# A nanobody against a bdelloid DED domain-containing protein

A histidine marked one side of this site, on a helix it shared with an arginine, a glutamate, a leucine and a lysine. A second helical stretch and the loop beyond it completed the surface. The target was a DED domain-containing protein from Bdelloidea, possibly only one domain of it, and the binder was a nanobody.

Target sequence: MTRSDFKLRTLLLEIDRHLTNVDRQRLCFLIGCEDVPRRLLDIIAKDGSAPMTDIWEALFDRRKITINNVNYLIERLGKIERLDLAELLKNYCPLPFSLSATPSTETRSQTTQRTTMSELFNYHDP

Starting nanobody: EVQLQASGGGLVQAGGSLRLSCAASRSISEFLLMGWYRQAPGKQRELVASILSSGSTYYPDSVKGRFAISRDNAENTVYLQMNSLKPEDTAVYYCNTFDRSLESFWGQGTQVTVSS

Co-folded model of the target and the binder:
């Protein structure tokens, strides 16, 4: 698992924590069964307190979100009026001029890794 | 670089209250989210409260209704109000922030001890 993949997954957990039950239901309505299996959407529709983790994984599996492009979620969070959560994702993957940038091995000059990568919380809190 | 100073821990009887403070070396308006974690001996660090710049808050079920996180931009400080304390709340409490690059910064811990 790359550091960027871990950062994105950690951020998606924080987003889920801050979604209300109604937010989850509205978000799943916008996602729809063409993008995520209906069985997963039905769980949230019946119980808005259910976690979004299976929905996130389905979006990764269907390539609706990737470590380099989370615009799918940014747009939908905006449409359910959770601009604060959309802002979290914008800071993860800011693409100021192009949405067509491909993931590549080309390095960028960034100093984002001055501190240790110490996300020791692989603790799974059921 | 961000420096965080957590304070306000101590010894308290079960049912009592404490307020923890986390003072930041920069304006807390620069942070995307701020949180409090705790770690008891032999256990993993766990989140007990988080707050977004919007004021949106989260609490796990173990502390919901008893703990309240708040922020004061003028004091450059994040607070954790802990009420109805239980011996199970005994831990070292840490504050944490994420900046706009999603780098995390941790404060020193403050010990909270709840006696029965």
């Amino acid at each position: 698992m790359t550091r960027s993949d871990f950062k994105l997954r950690t951020l998606l957990l924080e987003i889920d924590r801050h979604l209300t039950n109604v937010d989850r239901q509205r978000l799943c309505f916008l996602i729809g069964c063409e993008d995520v299996p209906r069985r997963l959407l039905d769980i949230i529709a019946k119980d808005g307190s259910a976690p979004m983790t299976d929905i996130w994984e389905a979006l990764f599996d269907r390539r609706k979100i990737t470590i380099n492009n989370v615009n799918y979620l940014i747009e939908r969070l905006g449409k359910i009026e959770r601009l604060d959560l959309a802002e979290l994702l914008k800071n993860y993957c800011p693409l100021p001029f192009s949405l067509s940038a491909t993931p590549s091995t080309e390095t960028r000059s960034q100093t984002t890794q001055r501190t240790t990568m110490s996300e020791l919380f692989n603790y799974h809190d059921p | 670089e961000v420096q965080l100073q957590a304070s306000g821990g101590g010894l308290v009887q079960a049912g009592g209250s404490l307020r923890l403070s986390c003072a930041a070396s920069r304006s807390i308006s620069e942070f995307l989210l701020m949180g409090w974690y705790r770690q008891a001996p032999g256990k993993q660090r766990e989140l007990v409260a988080s707050i977004l710049s919007s004021g949106s808050t989260y609490y796990p079920d173990s502390v919901k209704g008893r703990f309240a996180i708040s922020r004061d931009n003028a004091e450059n400080t994040v607070y954790l109000q802990m009420n109805s304390l239980k011996p199970e709340d005994t831990a070292v409490y840490y504050c944490n922030t994420f900046d706009r690059s999603l780098e995390s910064f941790w404060g020193q811990g403050t010990q909270v001890t709840v006696s029965s």

All structures and effects described here were model-based predictions, and none was tested experimentally. Numbering runs sequentially along each chain, not by an antibody scheme. Each mutant was built on, and compared with, the best design so far, called the baseline. Mutations always refer to the binder.

## Phe98→Ile

Phe98, in CDR3, made no steady contact with the target. The predicted verdict on the isoleucine mutant was an improved binder, and it became the baseline.

Ile98 made no steady contact either, so direct interactions did not explain the gain. The pose shifted, and the smaller, branched side chain may have changed how CDR3 sat against the rest of the nanobody.

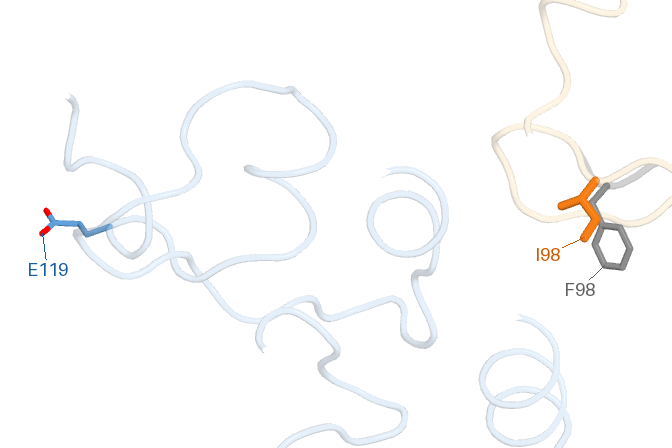
Phe98→Ile is shown near target Glu119, with the old side chain gray, the new one orange and target residues blue, as in all the close-ups. Only one of the repeated predictions is pictured each time, with dashes for its possible hydrogen bonds; the text goes by what most predictions agree on, which may be fewer bonds.

## Ile51→Tyr and Leu102→Gln

Ile51 in CDR2 only grazed the target's His18, while Leu102 in CDR3 packed against its Asn91 and Tyr92. Predicted binding of this mutant was far weaker than that of the baseline, which was kept.

No reliable pose emerged. Glutamine may have been too polar for the patch around Tyr92, or the bulky tyrosine may have distorted CDR2. The two effects could not be separated.

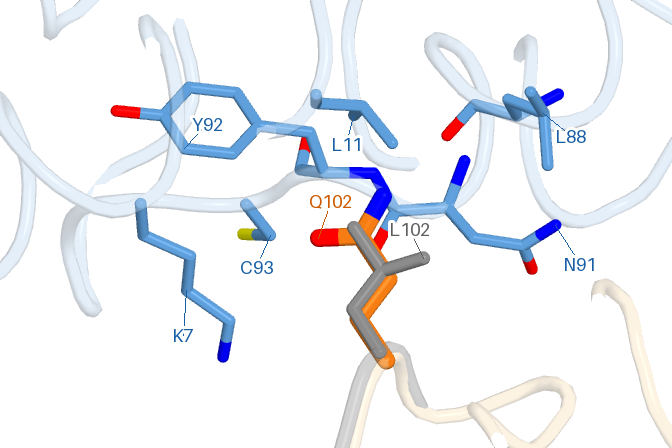
Leu102→Gln is laid onto the earlier pose, among target Lys7, Leu11, Leu88 and Asn91 to Cys93.

## Ser101→Trp

Ser101 in CDR3 lay in light contact with the target's Lys7. Tryptophan was judged detrimental to modelled binding and was not adopted.

The new residue packed on target Cys93 and Phe97 and hydrogen-bonded to the Leu95 backbone. As the pose shifted, binder Arg100 gained a backbone hydrogen bond with Cys93 but lost its salt bridge to Glu87, and binder Leu102 met Lys7. Accommodating the large ring in this background apparently cost more than the added contacts returned.

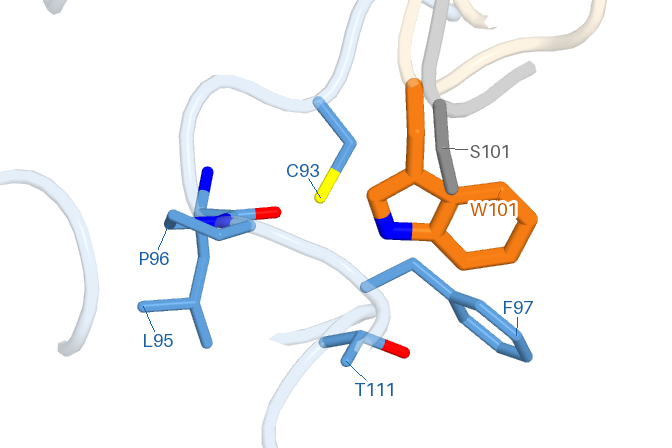
Ser101→Trp is shown beside target Cys93, Leu95, Pro96 and Phe97, with the old binder laid onto the new pose.

## Ser101→Trp, Leu102→Val and Glu103→Asp

These CDR3 neighbours covered one end of the site: Ser101 brushed the target's Lys7, Leu102 rested on Asn91 and Tyr92, and Glu103 formed a salt bridge with Lys7. With all three replaced, binding was expected to stay about level, so the baseline stood.

Trp101 lay on target Cys93 and Pro96 and bonded to the Leu95 backbone, Val102 packed on Lys7 and Tyr92, and Asp103 paired with Arg3 and Lys7. The Arg100 salt bridge to target Glu87 was again lost. Since tryptophan alone had hurt, the shorter neighbours probably offset its cost.

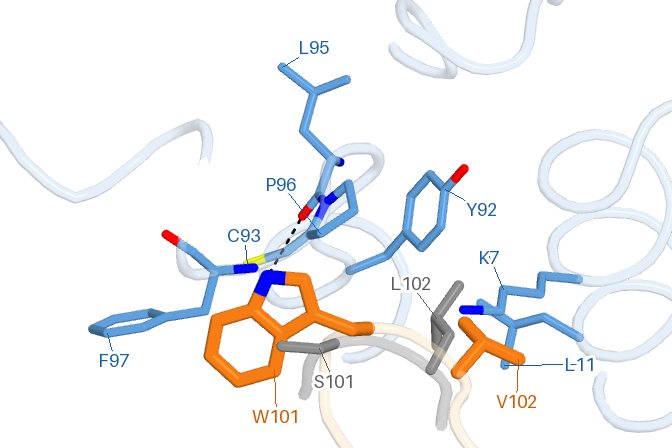
Leu102→Val and Ser101→Trp are shown with target Lys7, Leu11, Tyr92, Cys93 and Leu95 to Phe97, with the old binder laid onto the new pose.

## Leu102→Val and Glu103→Asp

This mutant left Ser101 alone, changing only the leucine on target Asn91 and Tyr92 and the glutamate paired with Lys7. Under these mutations predicted binding was better, and both were carried forward.

Val102 packed on target Lys7 and Leu11, Asp103 kept the salt bridge, and the Ser101 backbone hydrogen-bonded to Lys7. In the shifted pose, binder Leu52 traded target Asp84 for Leu88, a more natural partner for a leucine. Shortening both side chains while preserving their chemistry may have seated CDR3 more snugly, although neither was tested alone. The Arg100 bridge to target Glu87 disappeared here too, so it was evidently dispensable.

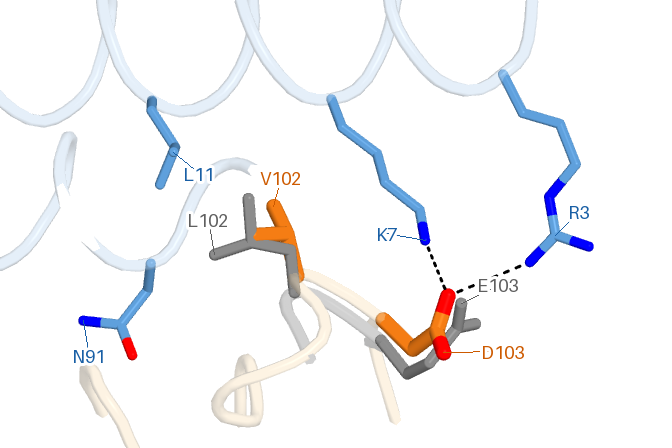
Leu102→Val and Glu103→Asp are shown with target Arg3, Lys7, Leu11 and Asn91, with the old binder laid onto the new pose.

## Tyr58→Asn

Tyr58 in CDR2 packed against the target's Arg17 and His18. The computed verdict on asparagine was a severely impaired binder, and the tyrosine stayed.

This single mutation left the complex without a dependable pose. An aromatic ring offers a broad face to arginine and histidine side chains, and a small amide probably could not replace that surface.

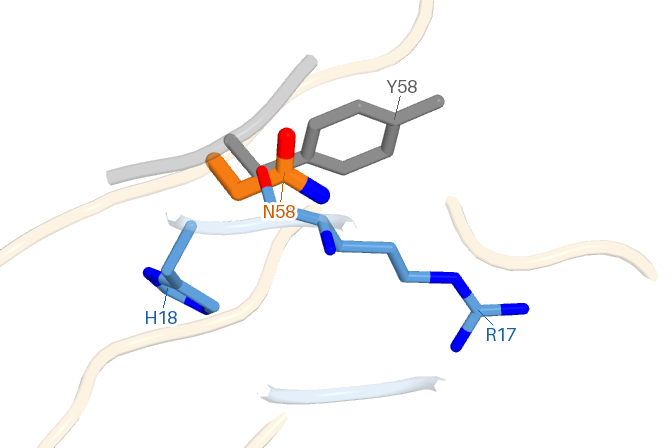
Tyr58→Asn is shown beside target Arg17 and His18.

## Thr57→Gln, Tyr58→Gln and Asp103→Gln

In CDR2, Thr57 skimmed the target's His18 and Tyr58 lay on Arg17 and His18; in CDR3, Asp103 paired with Lys7. The glutamine mutant was predicted to bind far more weakly than the baseline and was dropped.

It could not be placed with confidence. Losing the ring at 58 may have been enough, given the asparagine result, but the charge facing Lys7 was removed as well.

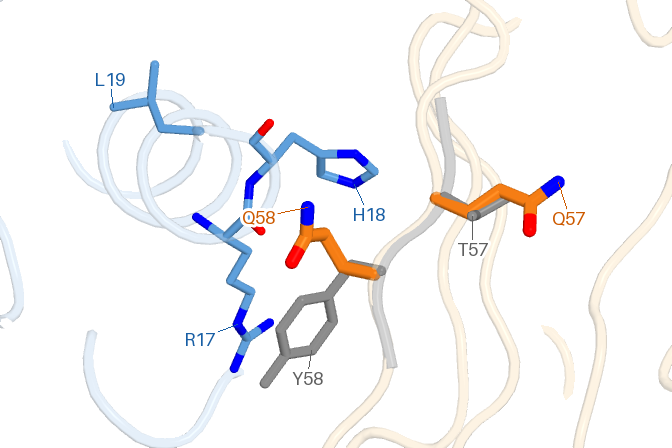
Tyr58→Gln and Thr57→Gln are laid onto the earlier pose, beside target Arg17, His18 and Leu19.

## Val102→Trp and Asp103→Trp

Val102 sat against the target's Lys7 and Leu11, and Asp103 supplied the salt bridge to that lysine. The pair of tryptophans was strongly detrimental in the prediction, leaving the baseline unchanged.

Again there was no credible pose. Adjacent indole rings probably crowded a region that had suited compact side chains, while also depriving Lys7 of its acidic partner.

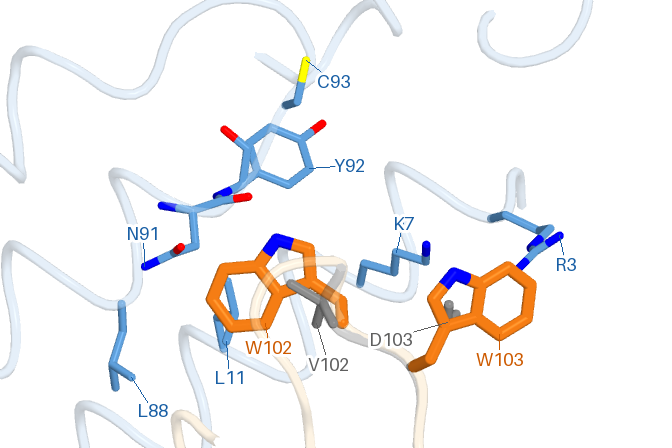
Val102→Trp and Asp103→Trp are laid onto the earlier pose, among target Arg3, Lys7, Leu11, Leu88 and Asn91 to Cys93.

## Arg100→Lys and Asp103→Leu

By this stage Arg100 in CDR3 had only a glancing contact with the target's Asn91, whereas Asp103 remained paired with Lys7. With lysine and leucine in their places, binding was expected to fall sharply, and neither was retained.

The pose shifted. Lys100 touched Asn91 just as lightly, and Leu103 found no steady partner. The lost salt bridge was the likelier cause, though a contribution from position 100 could not be excluded.

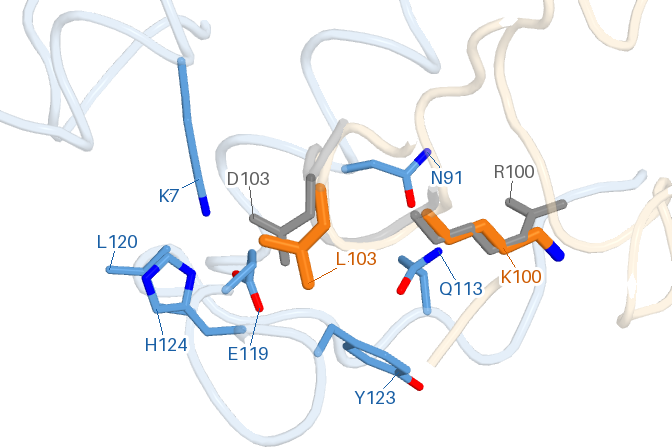
Asp103→Leu and Arg100→Lys are shown with target residues including Lys7, Asn91, Glu119 and Tyr123, with the old binder laid onto the new pose.

## Met34→Ser and Val102→Leu

Met34 in CDR1 had no lasting target contact, and Val102 packed on the target's Lys7 and Leu11. Under these mutations modelled binding was far worse, so the baseline held.

Ser34 also stayed off the target, while Leu102 packed on Lys7 and Tyr92 in a shifted pose. The contacts did little to explain so large a loss, especially as earlier baselines had carried Leu102. Position 34 usually points into a nanobody's core, so serine may have undermined the support for CDR1.

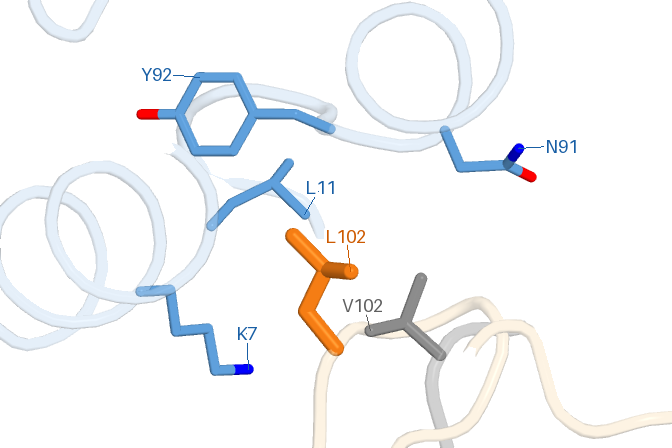
Val102→Leu is shown with target Lys7, Leu11, Asn91 and Tyr92.

## Ser50→Asn, Ser54→Ala and Ser101→Trp

In CDR2, Ser50 hydrogen-bonded to the target's His18, and Ser54 both bonded to and packed on Asp84. Ser101 bonded to Lys7 through its backbone. The predicted verdict was an improved binder, and all three mutations entered the baseline.

Asn50 reached target Glu14 as well as His18, Ala54 kept the packing on Asp84 without the hydrogen bond, and Trp101 lay on Cys93. With the shift in pose, binder Leu32 added target Leu11, and Arg100 bonded to the backbones of Asn91 and Cys93. The amide's wider reach was a plausible source of the gain. Tryptophan had not helped before, so it either depended on the CDR2 changes or was carried along by them.

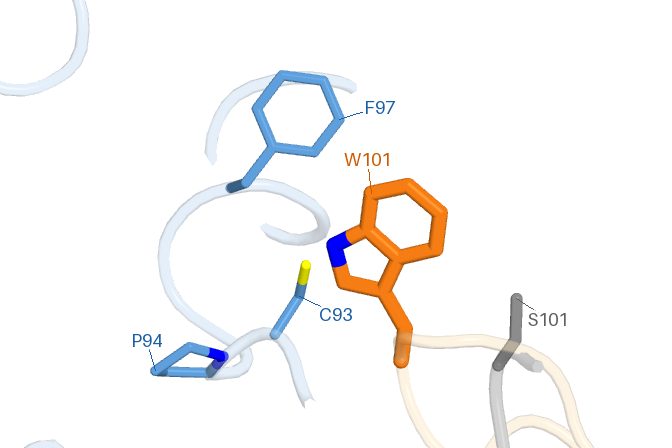
Ser101→Trp is shown with target Cys93, Pro94 and Phe97.

## Leu32→Met, Leu33→Ile and Asp103→Ile

In CDR1, Leu32 nestled among the target's Leu11, Leu88, Asn91 and Tyr92, and Leu33 packed on Glu14. Asp103 still held Lys7. This mutant's computed binding was far weaker than the baseline's, and it was set aside.

No convincing pose was found. The CDR1 mutations preserved hydrophobicity but changed shape at the centre of the site, which may have spoiled the fit. The simultaneous loss of the acid at 103 prevented any firm attribution.

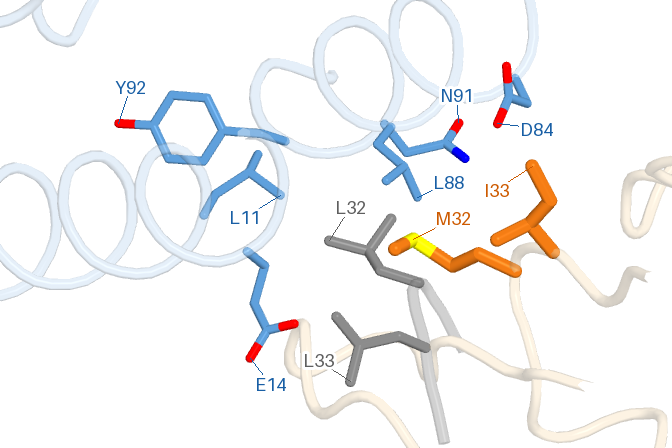
Leu32→Met and Leu33→Ile are shown with target Leu11, Glu14, Asp84, Leu88, Asn91 and Tyr92.

## Leu52→Thr and Thr57→His

Leu52 in CDR2 spanned the target's His18 and Leu88, and Thr57 was in marginal contact with His18. The mutations were predicted to be highly detrimental and were not kept.

The nanobody adopted a different pose, in which Thr52 packed on target Asp84 and Glu87 and hydrogen-bonded to the latter, while His57 had no steady contact. A small polar residue probably could not fill the leucine's place between the helices, although His57 may have shared the blame.

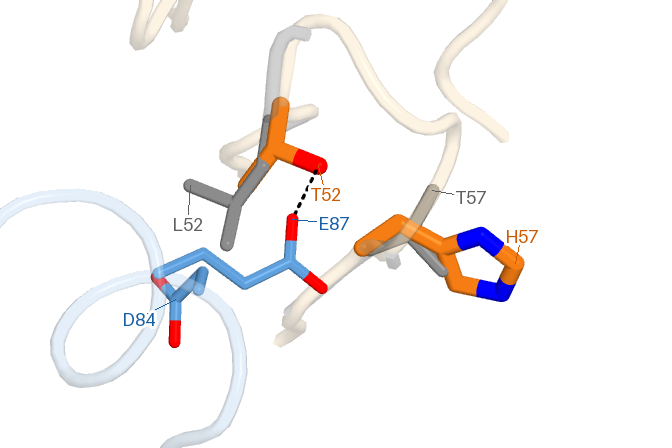
Leu52→Thr and Thr57→His are shown with target Asp84 and Glu87, with the old binder laid onto the new pose.

## Asn50→Gln and Ser53→Ile

Asn50 hydrogen-bonded to the target's Glu14 and His18, while Ser53, also in CDR2, hardly reached Asn91. With glutamine and isoleucine installed, binding was expected to increase, and the mutant became the baseline.

Gln50 kept the same partners, and Ile53 packed on target Glu87, Leu88 and Asn91. As the pose adjusted, binder Ala54 gained Glu87, and Ser56 exchanged its hydrogen bonds to His18 and Arg82 for one to Asp84. Covering more of the Leu88 helix with a nonpolar side chain was the most visible gain, but neither mutation was isolated.

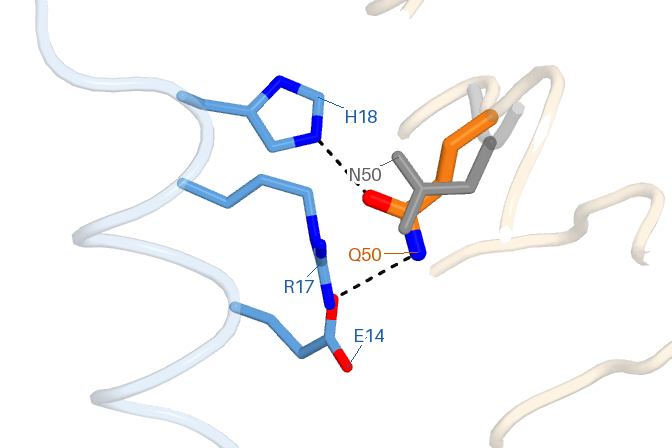
Asn50→Gln is shown with target Glu14, Arg17 and His18.

## Leu52→Tyr and Asp103→Lys

Leu52 still packed on the target's His18 and Leu88, and Asp103 on the other side of the interface paired with Lys7. Under these mutations predicted binding was far worse, and the baseline remained.

Tyr52 hydrogen-bonded to His18 and packed on His18, Asp84 and Leu85, while Lys103 scarcely met Lys7. The pose shifted: binder Leu33 and Gln50 gained packing, but Leu32 lost target Leu11, framework Leu47 lost Arg17, and Gln50 lost its bond to Glu14. Charge repulsion at 103, excess bulk at 52, or both could have been responsible.

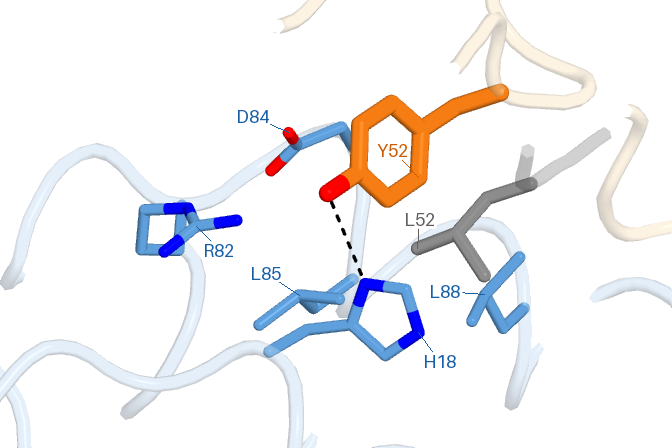
Leu52→Tyr is shown with target His18, Arg82, Asp84, Leu85 and Leu88.

## The resulting design

The best design overall was the Asn50→Gln and Ser53→Ile mutant. Relative to the start it carried Ser50→Gln, Ser53→Ile, Ser54→Ala, Phe98→Ile, Ser101→Trp, Leu102→Val and Glu103→Asp. It was predicted to bind far better, with a confidently modelled interface.

Final nanobody: EVQLQASGGGLVQAGGSLRLSCAASRSISEFLLMGWYRQAPGKQRELVAQILIAGSTYYPDSVKGRFAISRDNAENTVYLQMNSLKPEDTAVYYCNTIDRWVDSFWGQGTQVTVSS

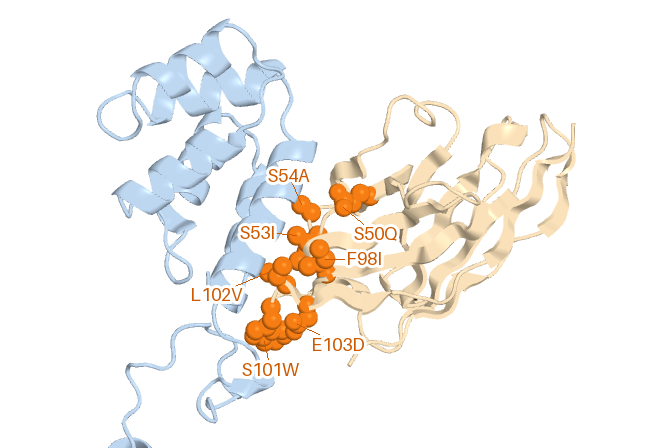
The whole final complex is shown with the target pale blue, the binder pale orange and side chains that differ from the start as orange spheres.

## What the predictions favored

Around the target's His18, the predictions favored an aromatic ring at binder position 58, lying across Arg17 and His18, and an amide at 50 that also reached Glu14. Across the middle they favored aliphatic packing: binder Leu32 on Leu11 and Leu88, Leu52 on His18 and Leu88, and Ile53 on the Leu88 helix, with Leu33 and Leu47 covering Glu14 and Arg17.

At the Lys7 end, they favored a compact hydrophobic residue at 102 and an acid at 103. Every mutant lacking that acid fared far worse, though each carried other mutations too. Trp101 on the target's Cys93 loop depended on context, while isoleucine at 98 helped without steady contact.

The changes to avoid were small polar replacements for Tyr58 and, on the evidence of combined mutants, neutral or positive residues at 103, polar or aromatic residues at 52 and 102, and disturbance of Met34 or Ile51. Added contacts alone did not guarantee a predicted gain; the favored designs kept both the His18 and Lys7 ends engaged, with nonpolar side chains between them.